# Fitting a minibinder to a helical face of TsaB

This site poses a problem of mixed chemistry. Nonpolar side chains lie among tyrosines, small polar groups and exposed charges, so a binder must cover the former while leaving the latter either hydrogen-bonded or in water. The target is TsaB, the dimerization subunit of the tRNA threonylcarbamoyltransferase complex, from Candidatus Woesebacteria. All structures and binding effects here are computed, not measured, and may be mistaken.

Target sequence: MKLYIDTSNSQNIKIILDEEVFETQSHKNSSQFLLSFIDESLKKKKKKIRDIKSIEVNVGPGSFTGLRVGVSVANILGYELNIPVNGVDIKTKKYLNIKYE

Starting binder: MSKEERREAALKEAIKYLEKALKKSEDGDDAGIIYAVEQAVKKLKKKGYDKGFLLLLANIAKEFLPNKEVADEFIEIVEKILA

This is the structural model for those sequences.
């Protein structure tokens, strides 16, 4: 399963699981909410976090705070699942940075 | 505790500490970011989280620091704690 994360808008979270779009409003403490929203969306598809085999995340442009949330969660998930994020192997020596501009 | 449960716990703890660092960043409190992450690294190291995971946490939080030289020095300090 492929996970796409877009938090470039500070008041909206969009994820795509394969080709199915899930959206919700984001509020304060967005990192914990984003992880919960991913988990809830996986449950609706009767899937688990470990069924994710690759991650793509929007690194910008957009809200700096919103982008930090999405990129942080993507990096941590990619590391724990040992899967690529934006085609980068997080566990070997790299992590994604915000492409803010 | 199963390996899956340990992974879920690690994810939740890492995100909690990064959220603290993010809030300090919104206040412009660079010393607060550094302190929060150093305490997190020390505490999680005692719980047996691997050095690669803790260094990843620190590198994510490093991006919240506006001064590149301060950020690089912070990572060097974290690497020493983990050595």
């Amino acid at each position: 399963m492929k996970l796409y994360i877009d938090t470039s808008n500070s008041q909206n979270i969009k994820i795509i699981l394969d080709e199915e779009v899930f959206e919700t409003q984001s509020h304060k403490n967005s990192s914990q909410f984003l992880l919960s929203f991913i988990d809830e969306s996986l449950k609706k598809k009767k899937k688990k976090i470990r069924d994710i085999k690759s991650i793509e995340v929007n690194v910008g442009p957009g809200s700096f705070t919103g982008l930090r949330v999405g990129v942080s969660v993507a990096n941590i998930l990619g590391y724990e699942l040992n899967i690529p994020v934006n085609g980068v192997d997080i566990k070997t020596k790299k992590y994604l940075n915000i492409k803010y501009e | 505790m199963s390996k899956e449960e340990r992974r879920e716990a690690a994810l939740k703890e890492a995100i909690k500490y990064l959220e603290k660092a993010l809030k300090k960043s919104e206040d412009g409190d660079d010393a607060g970011i550094i302190y929060a992450v150093e305490q997190a690294v020390k505490k999680l190291k005692k719980k047996g989280y691997d050095k690669g995971f803790l260094l990843l946490l620190a590198n994510i939080a490093k991006e919240f620091l506006p001064n590149k030289e301060v950020a690089d020095e912070f990572i060097e300090i974290v690497e020493k704690i983990l050595a």

The 83-residue binder meets the target mainly through its helices 1 and 3. Each trial mutates the incumbent, the best design so far, and is compared with it. Mutations always refer to the binder.

## The flanks of the site

Trial 1 combines F53W and E63Y in helix 3. F53 lies against target Y79 and E80, while E63 contacts target Y95 and N97 and has a backbone hydrogen bond with R68. Following these mutations, the binder is predicted to bind more weakly. No reliable pose emerges, so neither enlarged side chain can be singled out.

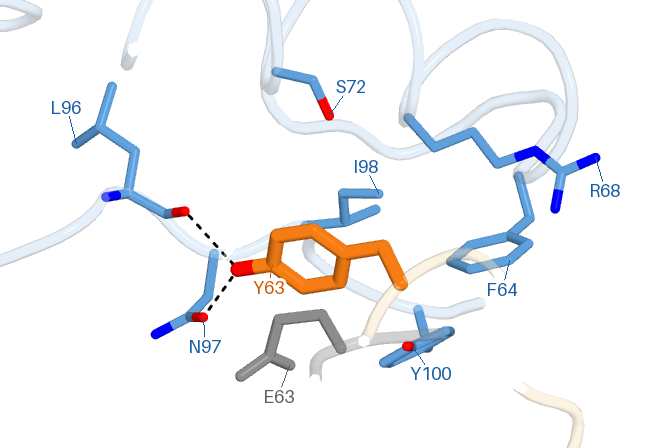
E63Y near target R68, N97 and Y100, with the old side chain gray, the new one orange and target residues blue. Only one of the repeated predictions is pictured each time, with dashes for its possible hydrogen bonds; the text goes by what most predictions agree on, which may be fewer bonds.

Trial 2 makes K62Y, at a helix 3 lysine that only grazes target Y95. The variant's predicted affinity falls relative to the incumbent, and its placement is uncertain. A neighboring tyrosine evidently does not guarantee useful ring stacking, though the contacts do not explain the loss.

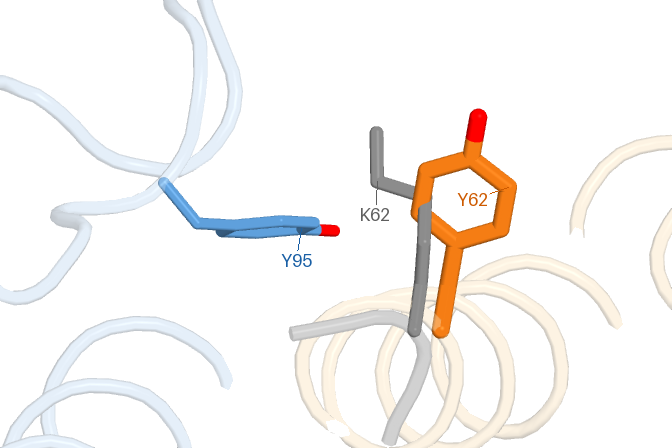
K62Y beside target Y95.

Trial 3 pairs K12L with L22W in helix 1. K12 brushes target L35, and L22 rests against target R68. The computed result is weaker binding. With no dependable pose, crowding by the tryptophan is only one possibility.

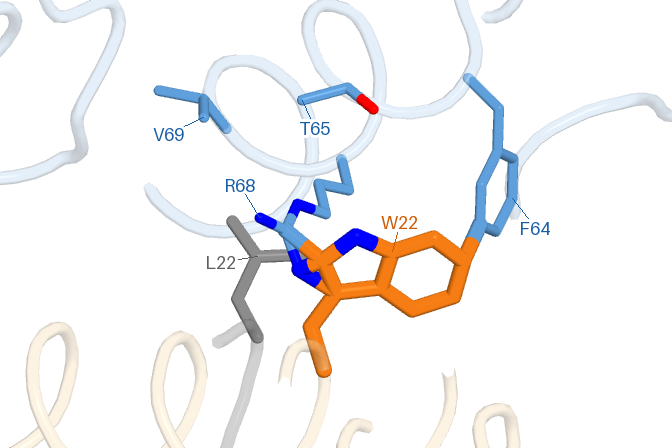
L22W with target T65, R68 and V69.

## Helix 3 along target R68 to Y79

Trial 4 introduces F64W, where the phenylalanine lies against target R68. With this mutation the modelled complex strengthens greatly, and the variant becomes the incumbent. W64 keeps the same partner, and its broader, electron-rich ring plausibly suits arginine better. Elsewhere, binder E19 gains hydrogen bonds to target S30 and the Q32 backbone, while binder E63 loses its backbone bond with R68.

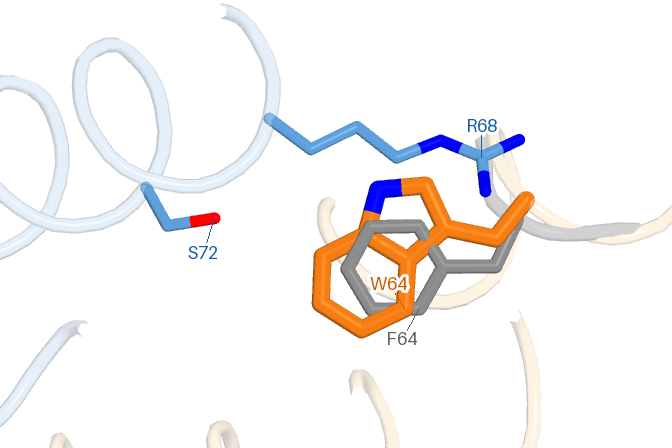
F64W with target R68 and S72.

Trial 5 tests L56V and W64N. L56 touches target N75, Y79 and Y95, and W64 covers target R68. Predicted binding worsens. V56 retains only Y79, N64 hydrogen-bonds to target S72 instead of covering R68, and the binder shifts, pulling its L11 and A14 off target I76. The new polar bond apparently cannot repay the lost packing.

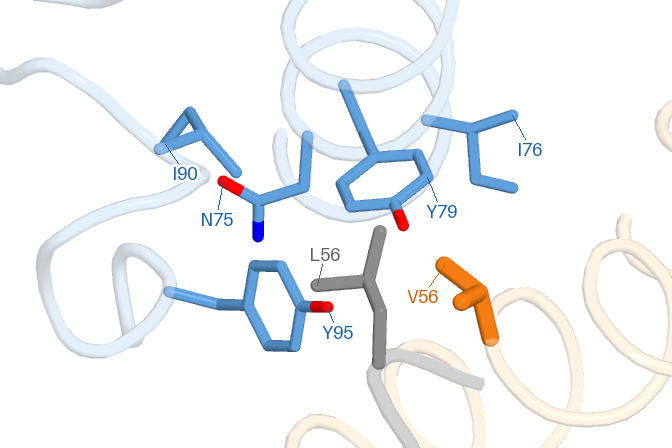
L56V among target N75, I76, Y79 and Y95.

Trial 6 makes I60L at a residue touching target S72, N75 and I76. After this change the binder is expected to bind about as strongly as before, and the incumbent stays. L60 keeps S72 and N75 but releases I76, while binder I15 gains a backbone hydrogen bond with target S31. Gains and losses seem to balance.

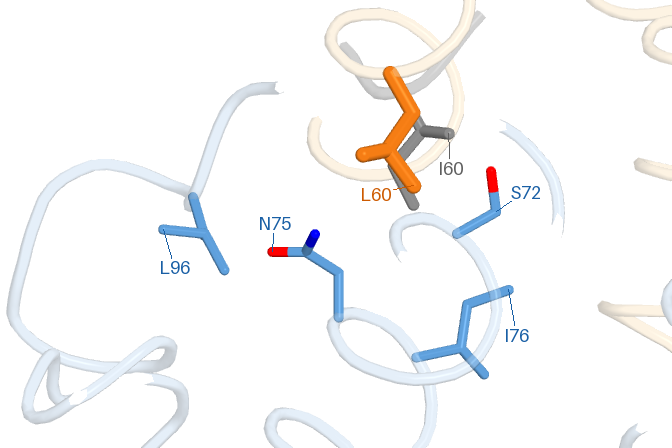
I60L with target S72, N75 and I76.

## Helix 1 and the polar margins

Trial 7 combines A14V and L18K, both at helix 1 residues that contact target I76. Predicted affinity drops sharply, and no credible pose is found. Extra bulk at position 14 or a buried charge at position 18 could each disrupt this nonpolar contact.

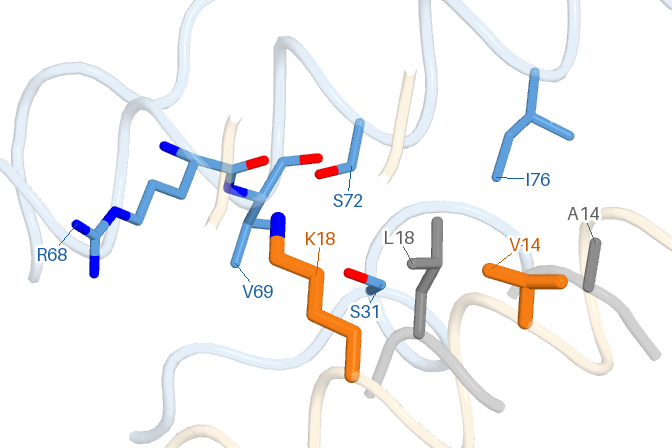
L18K and A14V near target S72 and I76, with the variant overlaid on the earlier design's pose.

Trial 8 changes the same leucine beside target I76 on its own, as L18Y. The calculation gives much weaker binding, again without a settled pose. Together with the lysine variant, this suggests a space unsuited to long or polar-tipped side chains.

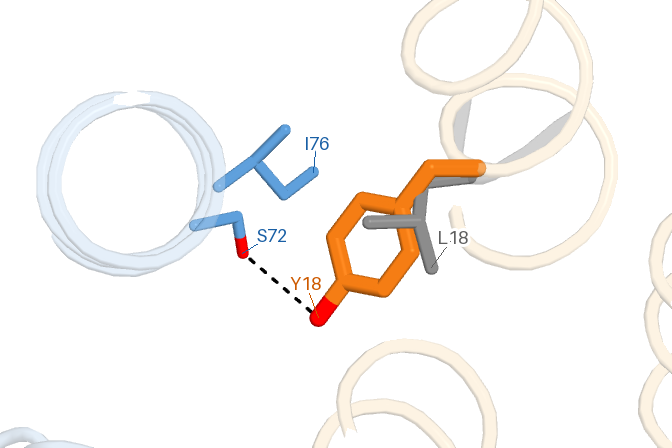
L18Y with target S72 and I76.

Trial 9 makes E4A and E8D near the start of helix 1. E4 forms a salt bridge with target R50, and E8 has no steady partner. The modelled complex remains about as stable, so neither mutation is kept. A4 only skims R50, and D8 skims target I49. The lost salt bridge appears to be worth little, as is common for ion pairs exposed to water.

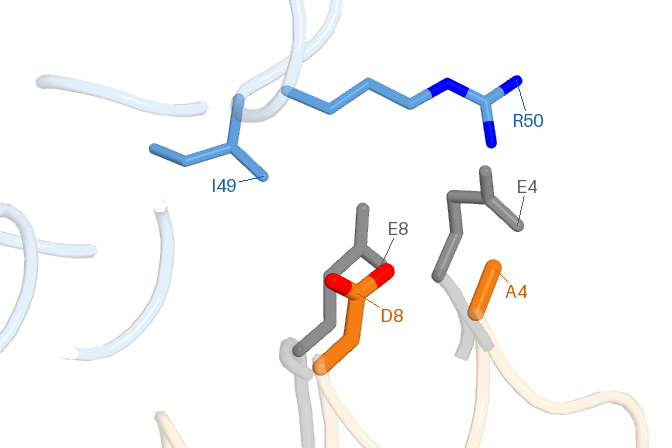
E4A and E8D near target I49 and R50.

Trial 10 pairs L11Q with E26D. L11 sits against target I76, L77 and E80, and E26 touches target T65. Binding is predicted to worsen. Q11 keeps the same neighbors and D26 gains a salt bridge with target R68, but binder A14 leaves I76. The cost of placing an amide among nonpolar groups may outweigh the new ion pair.

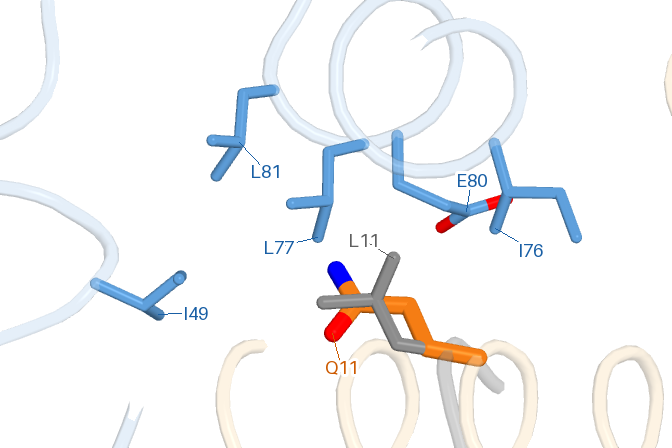
L11Q with target I76, L77 and E80.

Trial 11 tests K62F and E63D on helix 3. In the incumbent, both original residues hydrogen-bond to target Y95, and E63 also touches target N97. Following the pair, predicted binding is far weaker and the pose is unresolved. The result echoes the earlier ring at position 62, although the shorter reach of aspartate may contribute.

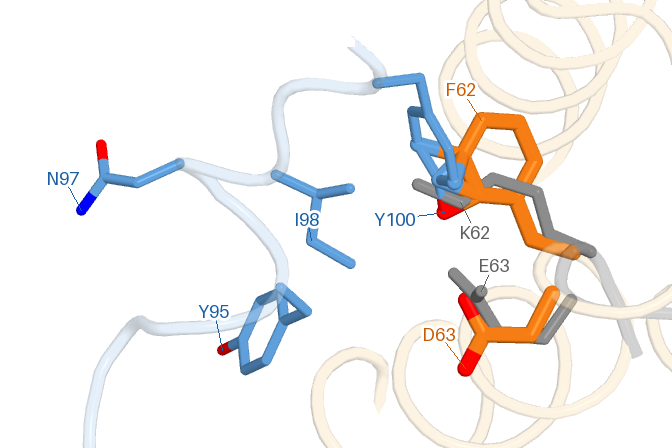
K62F and E63D near target Y95, N97 and Y100.

Trial 12 makes S25E and E26K in helix 1. S25 hydrogen-bonds to target R68, and E26 lies against target T65. The variant's computed affinity decreases. E25 forms a salt bridge with R68 and K26 still touches T65, so the local contacts offer no clear explanation. As in trial 10, an added ion pair with R68 does not secure a gain.

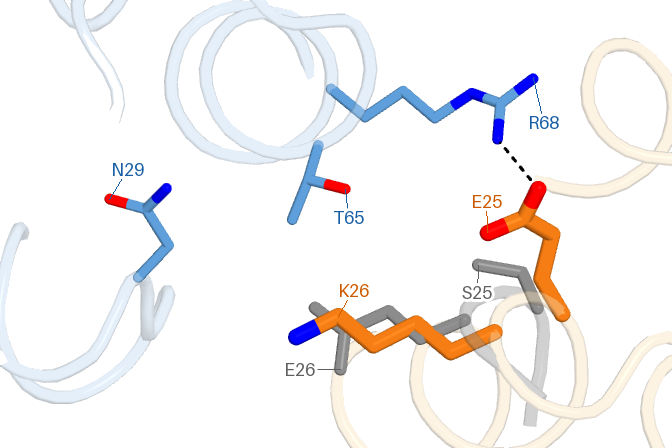
S25E and E26K with target N29, T65 and R68.

## The surface around target I76 and its neighbors

Trial 13 combines L11I and F53L. L11 contacts target I76, L77 and E80, while F53 contacts target I76, Y79 and E80. Far tighter binding is computed, and both mutations enter the incumbent. I11 additionally reaches target L35. L53 keeps Y79, E80 and a backbone hydrogen bond with Y79, but gives up I76, which binder L56 now touches. The pair probably lets the helices seat better, though the credit cannot be divided.

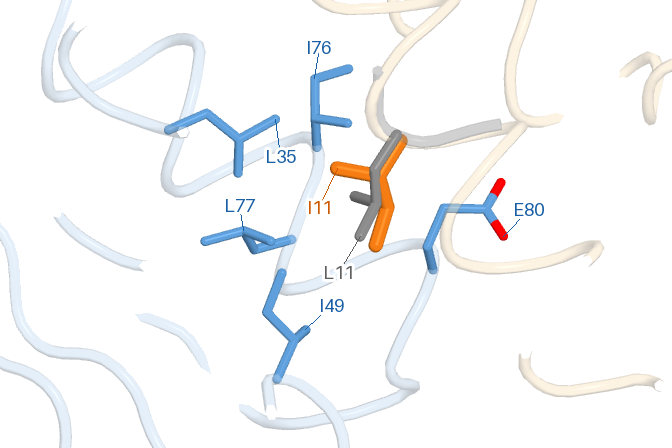
L11I among target L35, I76, L77 and E80.

Trial 14 makes L18I and I60L. L18 now touches target S72, and I60 touches target S72, N75 and I76. Owing to these mutations, the predicted complex strengthens, and both are carried forward. I18 spans S72 and I76, while L60 releases I76. Because I60L alone was neutral, a better fit of the compact, branched I18 is a plausible cause, but that test used an earlier incumbent.

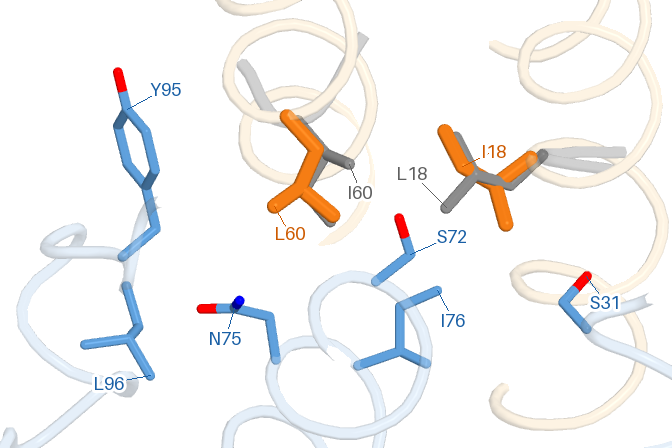
L18I and I60L around target S72, N75 and I76.

Trial 15 introduces A14D, replacing a methyl group that rests on target I76. Predicted binding worsens greatly. D14 lies near the like charge of target E80, and the binder moves, with its R7 and A10 losing contact with E80. Repulsion and the cost of burying a carboxylate are the likely causes.

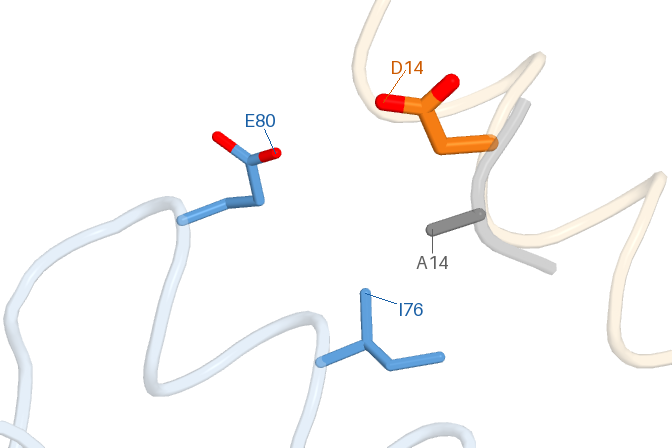
A14D with target I76 and E80.

Trial 16 restores two starting residues through L53F and W64F. L53 contacts target Y79 and E80, and W64 contacts target R68. The reverted binder is expected to bind more weakly. F53 regains I76 and F64 still meets R68, but binder I15, K16 and I18 lose interactions with target S31, Q32 and S72, respectively. This agrees with trials 4 and 13 without separating the two positions.

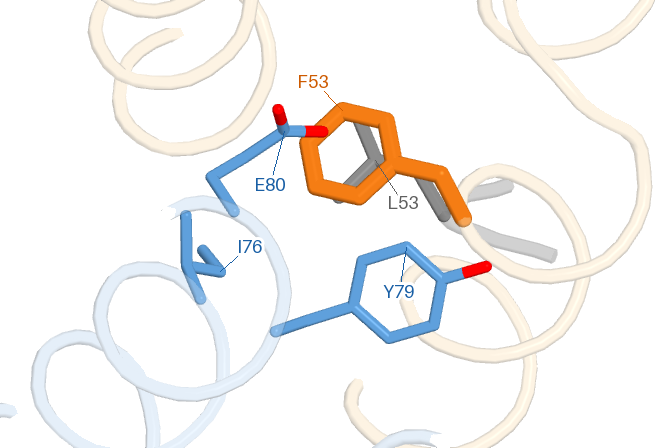
L53F with target I76, Y79 and E80.

Trial 17 pairs I11L with L57V. I11 touches target L35, L77 and E80, and L57 in helix 3 touches target I76. Modelled affinity declines relative to the incumbent. V57 keeps I76, but L11 retains only E80, despite new salt bridges from binder R7 to target E80 and binder K12 to target D39. Isoleucine's shape may matter at position 11, although the smaller valine could share the blame.

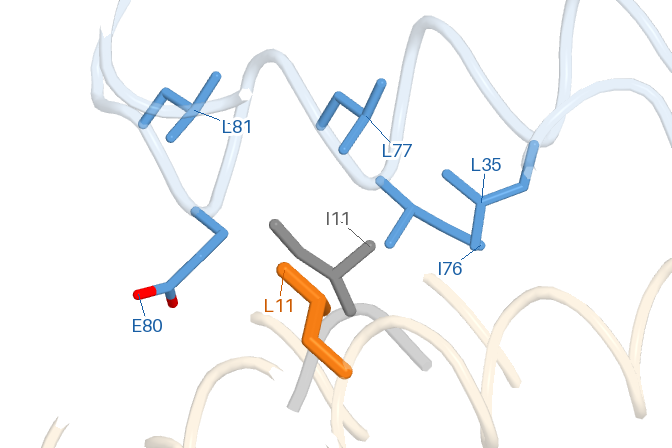
I11L among target L35, L77 and E80.

Trial 18 makes A10I and E63Q. A10 lies against target E80, while E63 hydrogen-bonds to target Y95 and touches N97. Computed binding is essentially unaltered, and the incumbent stands. I10 keeps E80, and Q63 hydrogen-bonds instead to target N97 and the I98 backbone. This edge seems able to exchange polar partners without needing the negative charge.

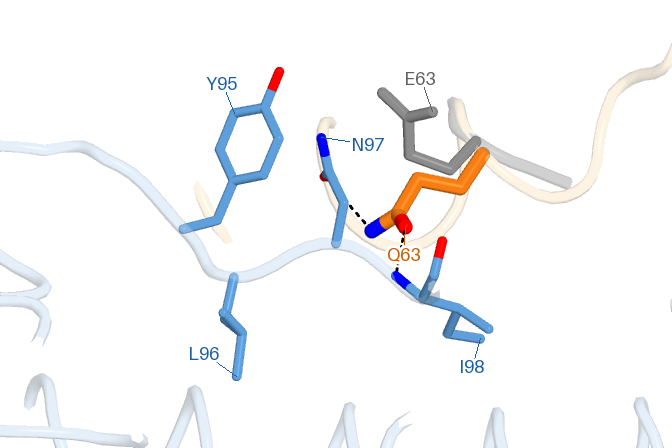
E63Q with target Y95, N97 and I98.

## The interface as a whole

The best design, from trial 14, carries L11I, L18I, F53L, I60L and F64W. It is predicted to bind far better than the start, with a confidently modelled interface.

Final binder: MSKEERREAAIKEAIKYIEKALKKSEDGDDAGIIYAVEQAVKKLKKKGYDKGLLLLLANLAKEWLPNKEVADEFIEIVEKILA

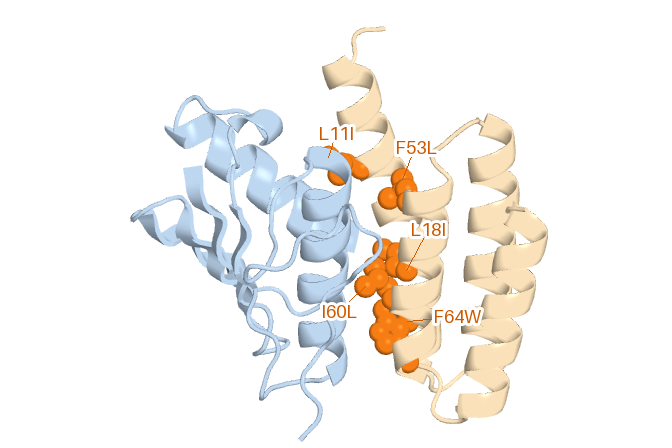
The final complex, with the target pale blue, the binder pale orange and side chains that differ from the start as orange spheres.

The predictions favor closely fitted aliphatic side chains over the target surface formed by L35, S72, I76, L77 and Y79. On the binder, this means isoleucine at 11 and 18, a small alanine at 14, and leucine at 53, 56 and 57, with either leucine or isoleucine tolerated at 60. Several of these preferences rest on paired mutations. The clearest single gain is tryptophan at 64, against target R68.

Around this center, the models retain binder I15 and E19 against target S30 to Q32, and favor a polar residue of glutamate's length at 63. They disfavor rings at 18 and 62 and an acid at 14 near target E80, while variants with polar residues at 11 or 18 also fare worse. Above all, the predictions favor preserving nonpolar fit over adding salt bridges at the margins.